Minibinder design against a DUF3558 domain-containing protein

The target is a DUF3558 domain-containing protein from Microbacteriaceae. Its site lies mostly on beta strands, where aromatic and aliphatic side chains mix with charged ones, and extends to nearby loops and a helix.

Target sequence: MTTALTVSGCSGNTTDPSDAKESIVDLVEESTTAVGGEWTLYRGPAAEVCEQPGGGKGAHFVYILEREGADGPTPAADISTVEELWKSKGITTERFQSGSADPLTGVNGRGGPVTTVGFDAYPQGYTMTGISKCSDGDVKELRREE

Starting design, a helical minibinder of 71 residues: DDEDKEERFQALLARFMGARRAREKYNELLEKYPLEGEAERAMLMFLRVYGDIIPNPDEFVKEMRRIIREQ

Co-folded model of the target and the binder:
Amino acid sequence: MTTALTVSGCSGNTTDPSDAKESIVDLVEESTTAVGGEWTLYRGPAAEVCEQPGGGKGAHFVYILEREGADGPTPAADISTVEELWKSKGITTERFQSGSADPLTGVNGRGGPVTTVGFDAYPQGYTMTGISKCSDGDVKELRREE
Amino acid sequence: DDEDKEERFQALLARFMGARRAREKYNELLEKYPLEGEAERAMLMFLRVYGDIIPNPDEFVKEMRRIIREQ
Repeated sequence: MTTALTVSGCSGNTTDPSDAKESIVDLVEESTTAVGGEWTLYRGPAAEVCEQPGGGKGAHFVYILEREGADGPTPAADISTVEELWKSKGITTERFQSGSADPLTGVNGRGGPVTTVGFDAYPQGYTMTGISKCSDGDVKELRREE
Repeated sequence: DDEDKEERFQALLARFMGARRAREKYNELLEKYPLEGEAERAMLMFLRVYGDIIPNPDEFVKEMRRIIREQ
């Protein structure tokens, strides 16, 4: 007998930890592939505690890659590429420019299949950040498996 | 526990200021101040020393306080 019961919960979104992890890893890697170049690991994918929408604690995954920066018009073009990709995934994007003497430029994304994604593109370095949806996993258990 | 907070703080720094600058500034802080094993104090000192160069500082402080509280 198959015991896979689908519970039709009111407005609840329960995300399995392995699906959340795979989703954010795949998106970050698709994003870095779209930009190109050689990316190196900065962090993760690493489980961290998060608050689920209905309360209670869960686990989301943080994944961060970095690359050498670029000069000229290249950072702006790369930001446009990433923004278009994220919009095609149903992610709401917002460009930013912050700092004063050496401003950081990029694009942030929220919603859709992620909690947050971010891409910084400027001559000193590129950073691609992904934060998955909050899953119903237990961070202590997930960290033991690593 | 302090190592977990340190890793989360460094990830937060990378998110707001980029991975390279985050790593460089955090290492500079630790060279100037004996803050190893003192994650919360390191976070607060970082804000004091480098707060001027952190983009979106209100959101950064909000997230930093979350890391501190989740002890």

All structures here, and all gains and losses in binding, are computed estimates rather than measurements. Each candidate mutates the running best, initially the starting design, and is compared with it.

Following glycine 18 to arginine, arginine 21 to asparagine and proline 55 to arginine, the target is predicted to be bound far worse. No reliable pose emerges. In the starting binder, Arg21 hydrogen-bonds to the backbone of target Asp102 and rests on target Tyr122, which the shorter asparagine may not reach. The binder's loop residues Gly18 and Pro55 both lie by target Leu104, where long, charged replacements could be hard to fit.

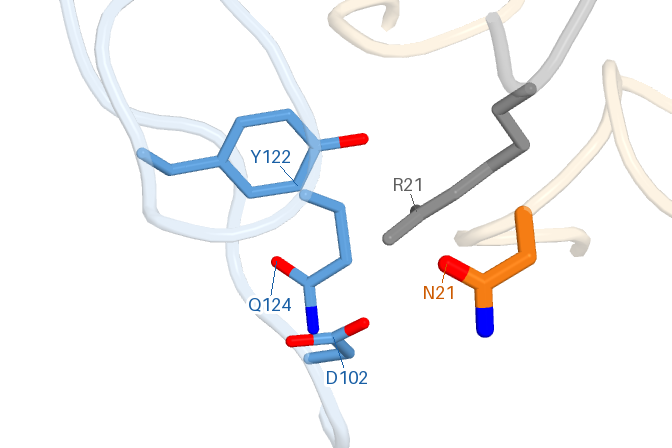
Arginine 21 to asparagine, overlaid on the starting pose, with the old side chain gray, the new one orange and target Asp102, Tyr122 and Gln124 blue. Only one of the repeated predictions is pictured each time, with dashes for its possible hydrogen bonds; the description keeps to bonds found in a majority of the models.

The substitutions aspartate 4 to glycine, glutamine 10 to asparagine and alanine 11 to arginine reduce predicted affinity, and the binder's placement becomes uncertain. All lie in helix 1. Glycine cannot keep the salt bridge from binder Asp4 to target Arg143 and may loosen the helix. Binder Ala11 sits beside target Arg43, so an arginine there could be repelled.

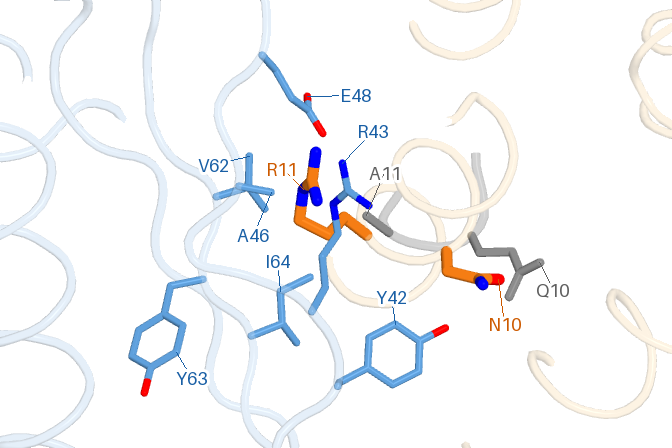
Alanine 11 to arginine and glutamine 10 to asparagine, overlaid near target Tyr42, Arg43 and Ile64.

Arginine 8 to alanine, methionine 17 to phenylalanine and glycine 18 to serine: a far worse predicted binder, with no dependable pose. Alanine gives up the salt bridge and packing between binder Arg8 and target Glu48. The binder's Met17 and Gly18, where helix 1 ends, only graze target Leu104, and bulkier residues might crowd this turn.

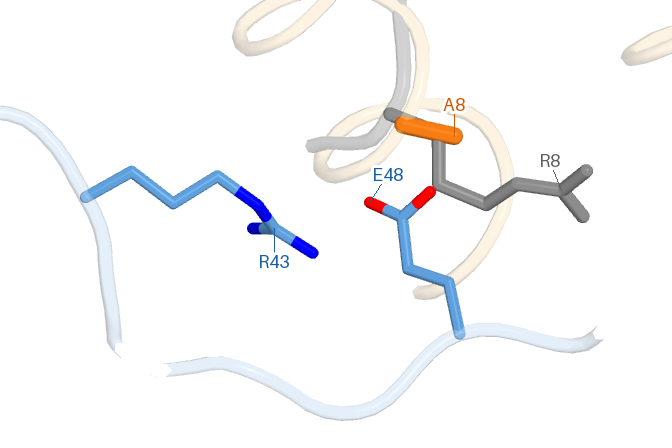
Arginine 8 to alanine, overlaid near target Arg43 and Glu48.

The variant with alanine 19 to phenylalanine, arginine 21 to leucine and alanine 22 to leucine should bind far less tightly than the running best. Its position is unresolved. Binder Ala19, at the start of helix 2, nestles against target Tyr42 and Glu66 while its backbone hydrogen-bonds to target Thr127. A phenyl ring probably prevents so close an approach, and leucine at 21 has no side-chain donor for target Asp102.

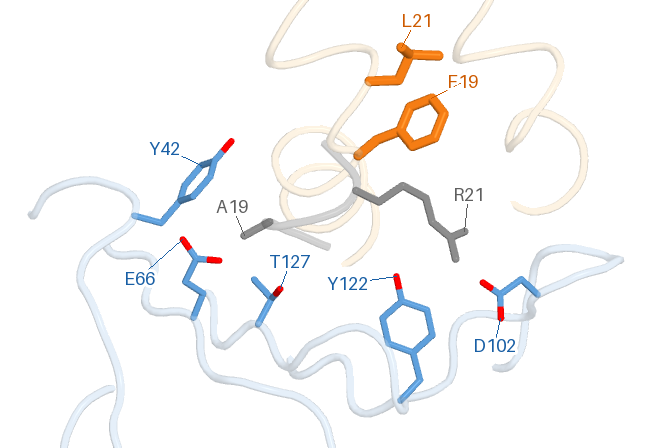
Arginine 21 to leucine and alanine 19 to phenylalanine, overlaid near target Tyr42, Glu66, Asp102 and Tyr122.

Following alanine 11 to valine, alanine 19 to threonine and alanine 22 to glycine, the target is expected to be bound far worse, and no clear complex forms in the model. Valine and threonine branch close to the backbone, which may be awkward where the binder's alanines face target Tyr42. Binder Ala22 only brushes that ring, so it has little contact to lose.

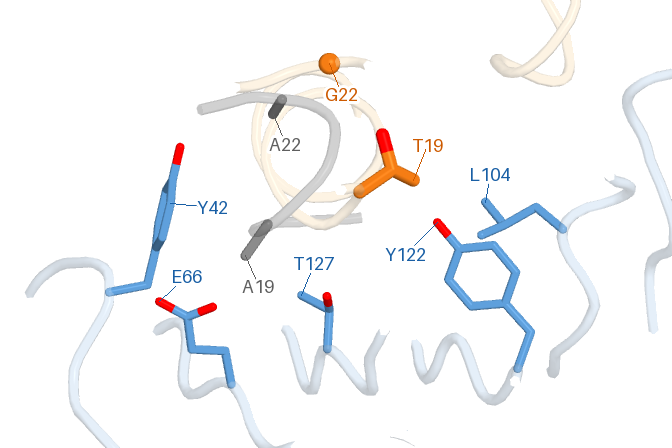
Alanine 19 to threonine and alanine 22 to glycine, overlaid near target Tyr42, Glu66 and Thr127.

The substitutions alanine 14 to serine, arginine 15 to phenylalanine and alanine 22 to glutamine sharply reduce computed affinity and leave the pose in doubt. Binder Ala14 lies against target Tyr42, where a hydroxyl may suit less well than a methyl. Binder Arg15 leans on target Ile131 but is also near the like-charged target Arg110. Any relief from removing that repulsion is apparently outweighed.

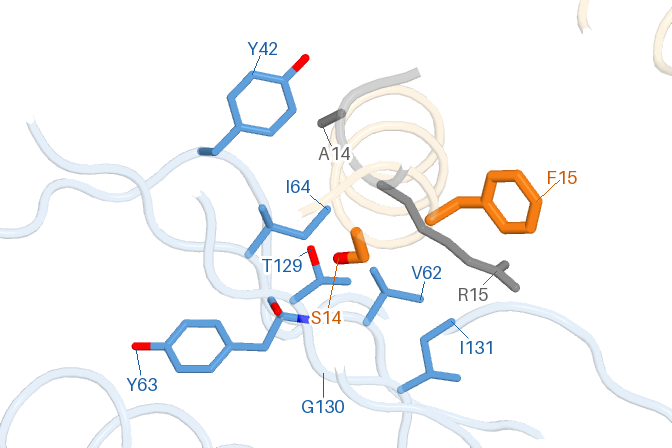
Arginine 15 to phenylalanine and alanine 14 to serine, overlaid near target Tyr42, Ile64 and Ile131.

Alanine 11 to glutamine, arginine 21 to aspartate and leucine 30 to arginine: a much worse binder in the model, without a settled pose. Aspartate at 21 removes a hydrogen-bond donor and brings negative charge toward target Asp102, a plausible cause. Glutamine may also be too large at 11, while binder Leu30 has no lasting contact with the target.

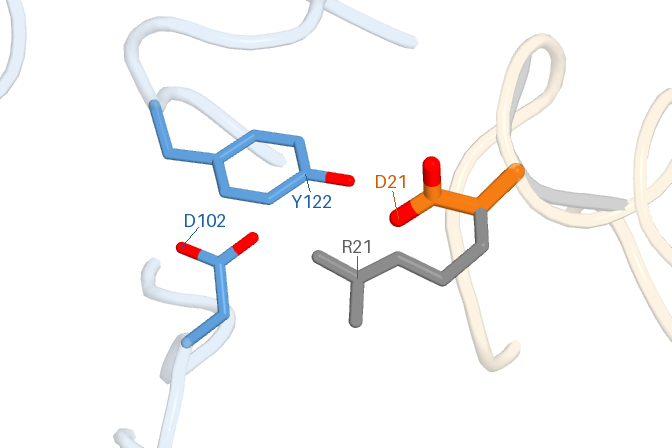
Arginine 21 to aspartate, overlaid near target Asp102 and Tyr122.

The variant with glutamate 7 to alanine, alanine 14 to isoleucine and phenylalanine 16 to leucine is expected to bind far less tightly, and it cannot be placed reliably. It removes the charge that pairs binder Glu7 with target Arg43 and adds branched bulk against target Tyr42. Binder Phe16 hardly meets the target, so any effect there may come through the binder's own fold.

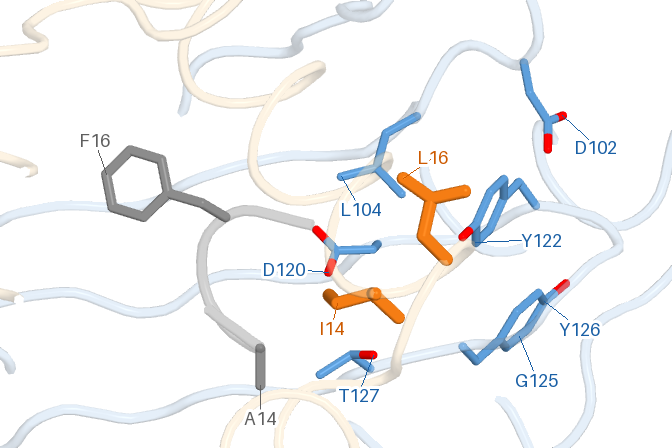
Alanine 14 to isoleucine and phenylalanine 16 to leucine, overlaid with target Leu104, Asp120, Tyr122 and Thr127.

Following alanine 14 to valine, arginine 23 to leucine and proline 55 to glycine, the target is predicted to be bound much worse, with no trustworthy pose. Leucine cannot replace the salt bridge from binder Arg23 to target Glu66. Glycine removes the proline ring that rests on target Ser98 and Leu104, probably slackening the loop, and valine may crowd target Tyr42.

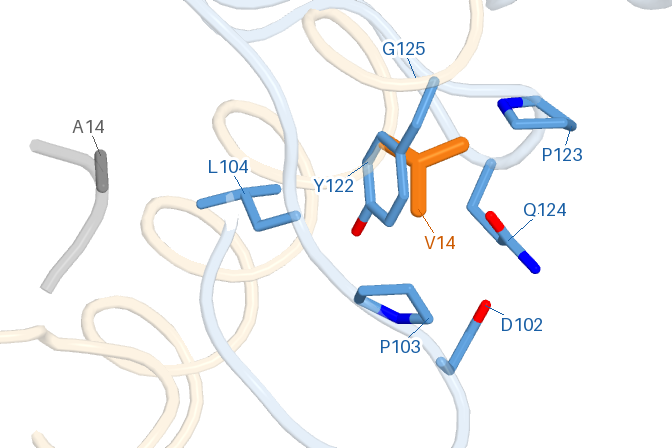
Alanine 14 to valine, overlaid with target Asp102, Leu104 and Tyr122.

The substitutions alanine 14 to tyrosine, phenylalanine 16 to methionine and arginine 21 to histidine greatly reduce predicted affinity, and the docking is uncertain. Tyrosine probably overfills the space beside target Tyr42. Histidine is shorter than arginine and mostly uncharged, so it seems a poor partner for target Asp102.

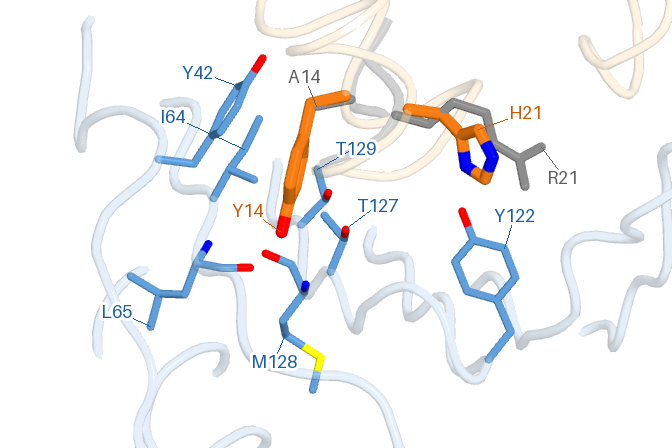
Arginine 21 to histidine and alanine 14 to tyrosine, overlaid near target Tyr42, Ile64 and Tyr122.

Alanine 11 to serine, arginine 21 to lysine and isoleucine 53 to leucine: a far better predicted binder. Where binder Ala11 only skims the surface, Ser11 packs against target Arg43 and hydrogen-bonds to it, adding a polar contact with little bulk. Binder Lys21 keeps arginine's contacts with the target's Asp102 backbone and Tyr122, and adds a salt bridge to Asp102 and packing against target Leu104. Its flexible carbon chain and charged tip seem well matched to this mixed patch. In helix 3, binder Leu53 lightly touches target Ser98 and Leu104, where isoleucine has no stable contact. The gain cannot be assigned to one mutation, and all three carry forward in the new running best.

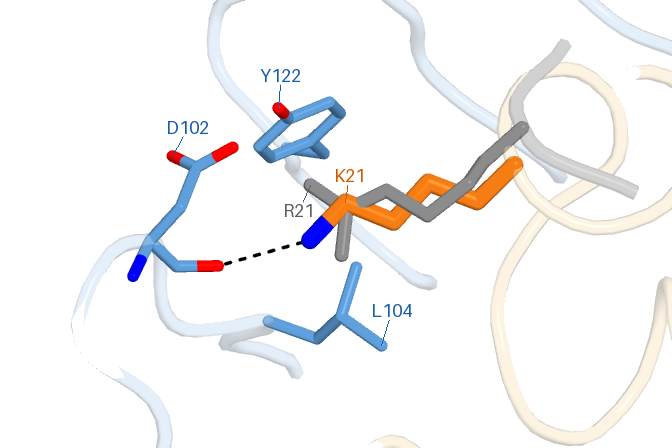
Arginine 21 to lysine, with target Asp102, Leu104 and Tyr122.

The variant with aspartate 4 to glutamate, alanine 22 to glycine and arginine 66 to lysine is expected to bind more tightly than the running best. Binder Glu4 retains the salt bridge to target Arg143 and also packs against it, presumably through its extra methylene. Binder Gly22 gives up a faint touch on target Tyr42, and position 66 makes no persistent contact before or after, so contacts suggest no benefit from either. The backbone hydrogen bond from binder Gln10 to target Tyr42, present in the starting design, also returns. This candidate becomes the running best.

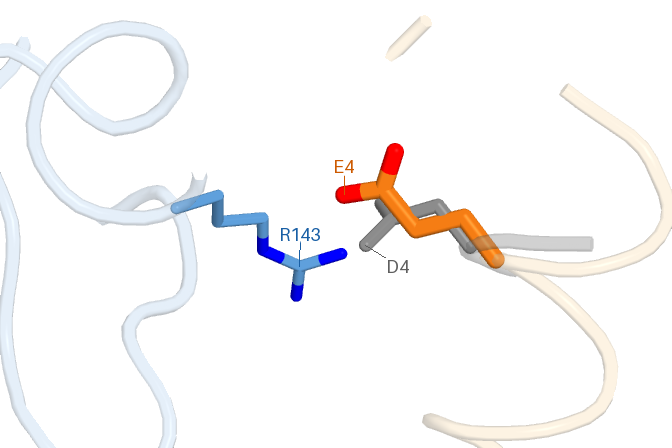
Aspartate 4 to glutamate, with target Arg143.

Following glutamine 10 to methionine, glycine 18 to histidine and proline 55 to threonine, the target is predicted to be bound far worse, with no well-defined pose. In the running best, the backbone of binder Gly18 hydrogen-bonds to target Asp120, an approach that a histidine ring could obstruct. Binder Pro55 sits on target Phe96, Ser98 and Leu104, a largely nonpolar patch that threonine may fit less well.

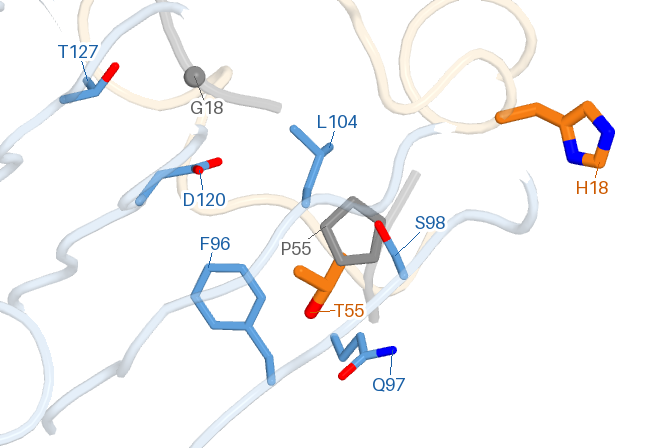
Proline 55 to threonine and glycine 18 to histidine, overlaid near target Phe96, Ser98, Leu104 and Asp120.

The substitutions glutamate 7 to aspartate, serine 11 to glutamine and glycine 18 to serine strongly reduce modelled affinity and leave the complex unresolved. The binder's Glu7 and Ser11 both hold target Arg43, so shortening one and lengthening the other may spoil their shared geometry despite the unchanged charge. Even serine may be too much for the turn beside target Asp120.

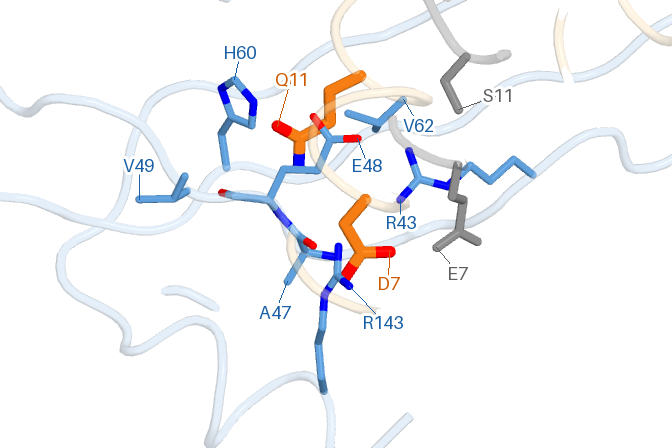
Serine 11 to glutamine and glutamate 7 to aspartate, overlaid near target Arg43 and Glu48.

Serine 11 to alanine, arginine 15 to alanine and glutamate 59 to arginine: a far worse predicted binder, of uncertain placement. The alanines remove a hydrogen bond to target Arg43 and the long side chain lying across target Thr129 and Ile131. Binder Glu59, in helix 4, forms a salt bridge with target Arg110, so reversing its charge probably turns attraction into repulsion.

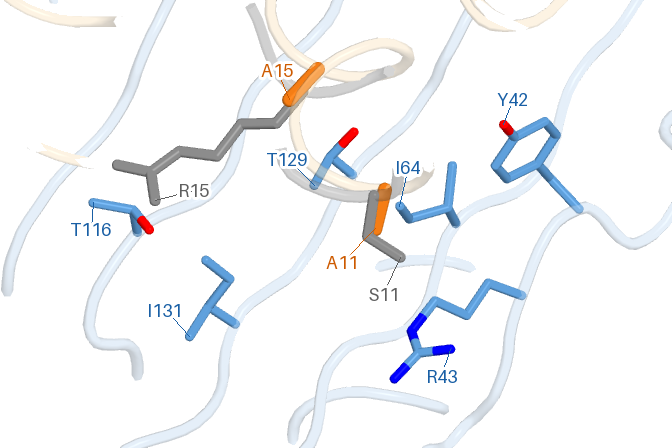
Arginine 15 to alanine and serine 11 to alanine, with target Arg43, Thr129 and Ile131.

The variant with arginine 8 to threonine, alanine 14 to glutamate and alanine 19 to proline is expected to bind much less tightly, and no convincing pose results. Threonine forfeits the salt bridge to target Glu48, and glutamate brings charge against target Tyr42 and Ile64. Proline lacks an amide hydrogen, which may cost binder position 19 its backbone bond to target Thr127.

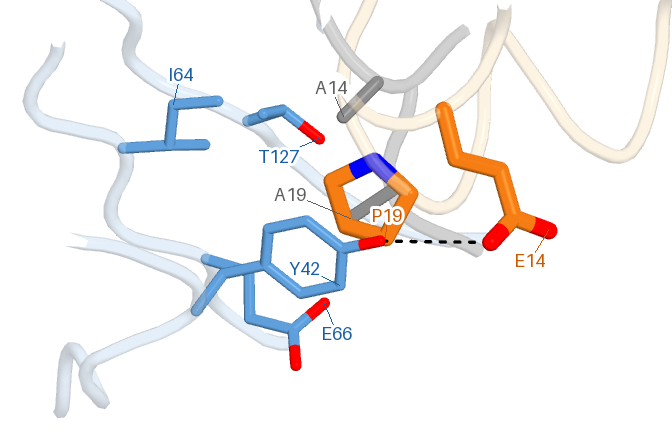
Alanine 19 to proline and alanine 14 to glutamate, with target Tyr42, Ile64, Glu66 and Thr127.

Following arginine 8 to phenylalanine, phenylalanine 16 to tyrosine and arginine 20 to leucine, the target is predicted to be bound far worse, again without a reliable pose. The nonpolar replacements cannot reproduce binder Arg8's salt bridge to target Glu48 or binder Arg20's hydrogen bond to the backbone of target Gln124. Binder Phe16's marginal contacts say little about the tyrosine.

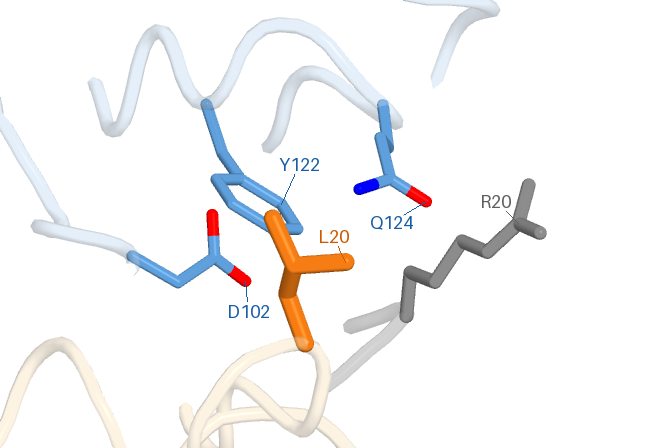
Arginine 20 to leucine, overlaid near target Asp102, Tyr122 and Gln124.

The best design overall combines aspartate 4 to glutamate, alanine 11 to serine, arginine 21 to lysine, alanine 22 to glycine, isoleucine 53 to leucine and arginine 66 to lysine. It is predicted to bind far better than the starting design, with a confidently modelled interface.

Final sequence: DDEEKEERFQSLLARFMGARKGREKYNELLEKYPLEGEAERAMLMFLRVYGDLIPNPDEFVKEMRKIIREQ

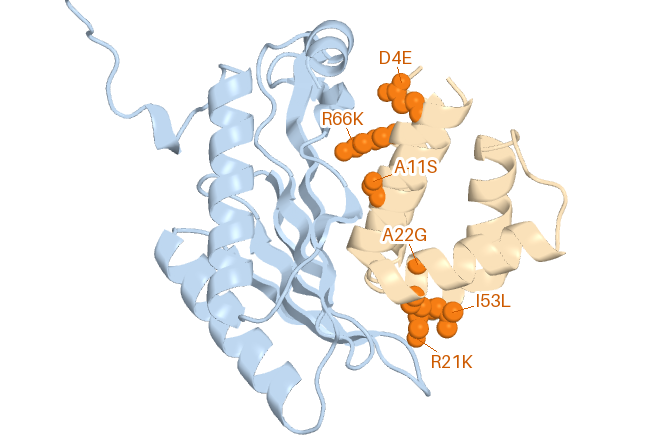
The whole final complex, with the target pale blue, the binder pale orange and side chains that differ from the start as orange spheres.

Because the mutations come in groups, preferences at single positions are inferences. The predictions favor matched charges: binder Glu4, Glu7 and Glu59 opposite target Arg143, Arg43 and Arg110, and binder Arg8, Lys21 and Arg23 opposite target Glu48, Asp102 and Glu66. Against the strands they favor small binder residues, with Ser11 bonding to target Arg43, Ala14 and Ala19 against target Tyr42, and Gly18 close to target Asp120. Binder Pro55 supplies packing around target Leu104, while the binder's long Arg15 and Arg20 reach target Ile131 and Gln124. The predictions disfavor bulky or branched side chains at binder positions 11, 14 and 19, replacement of Gly18 or Pro55, and removal or reversal of the paired charges.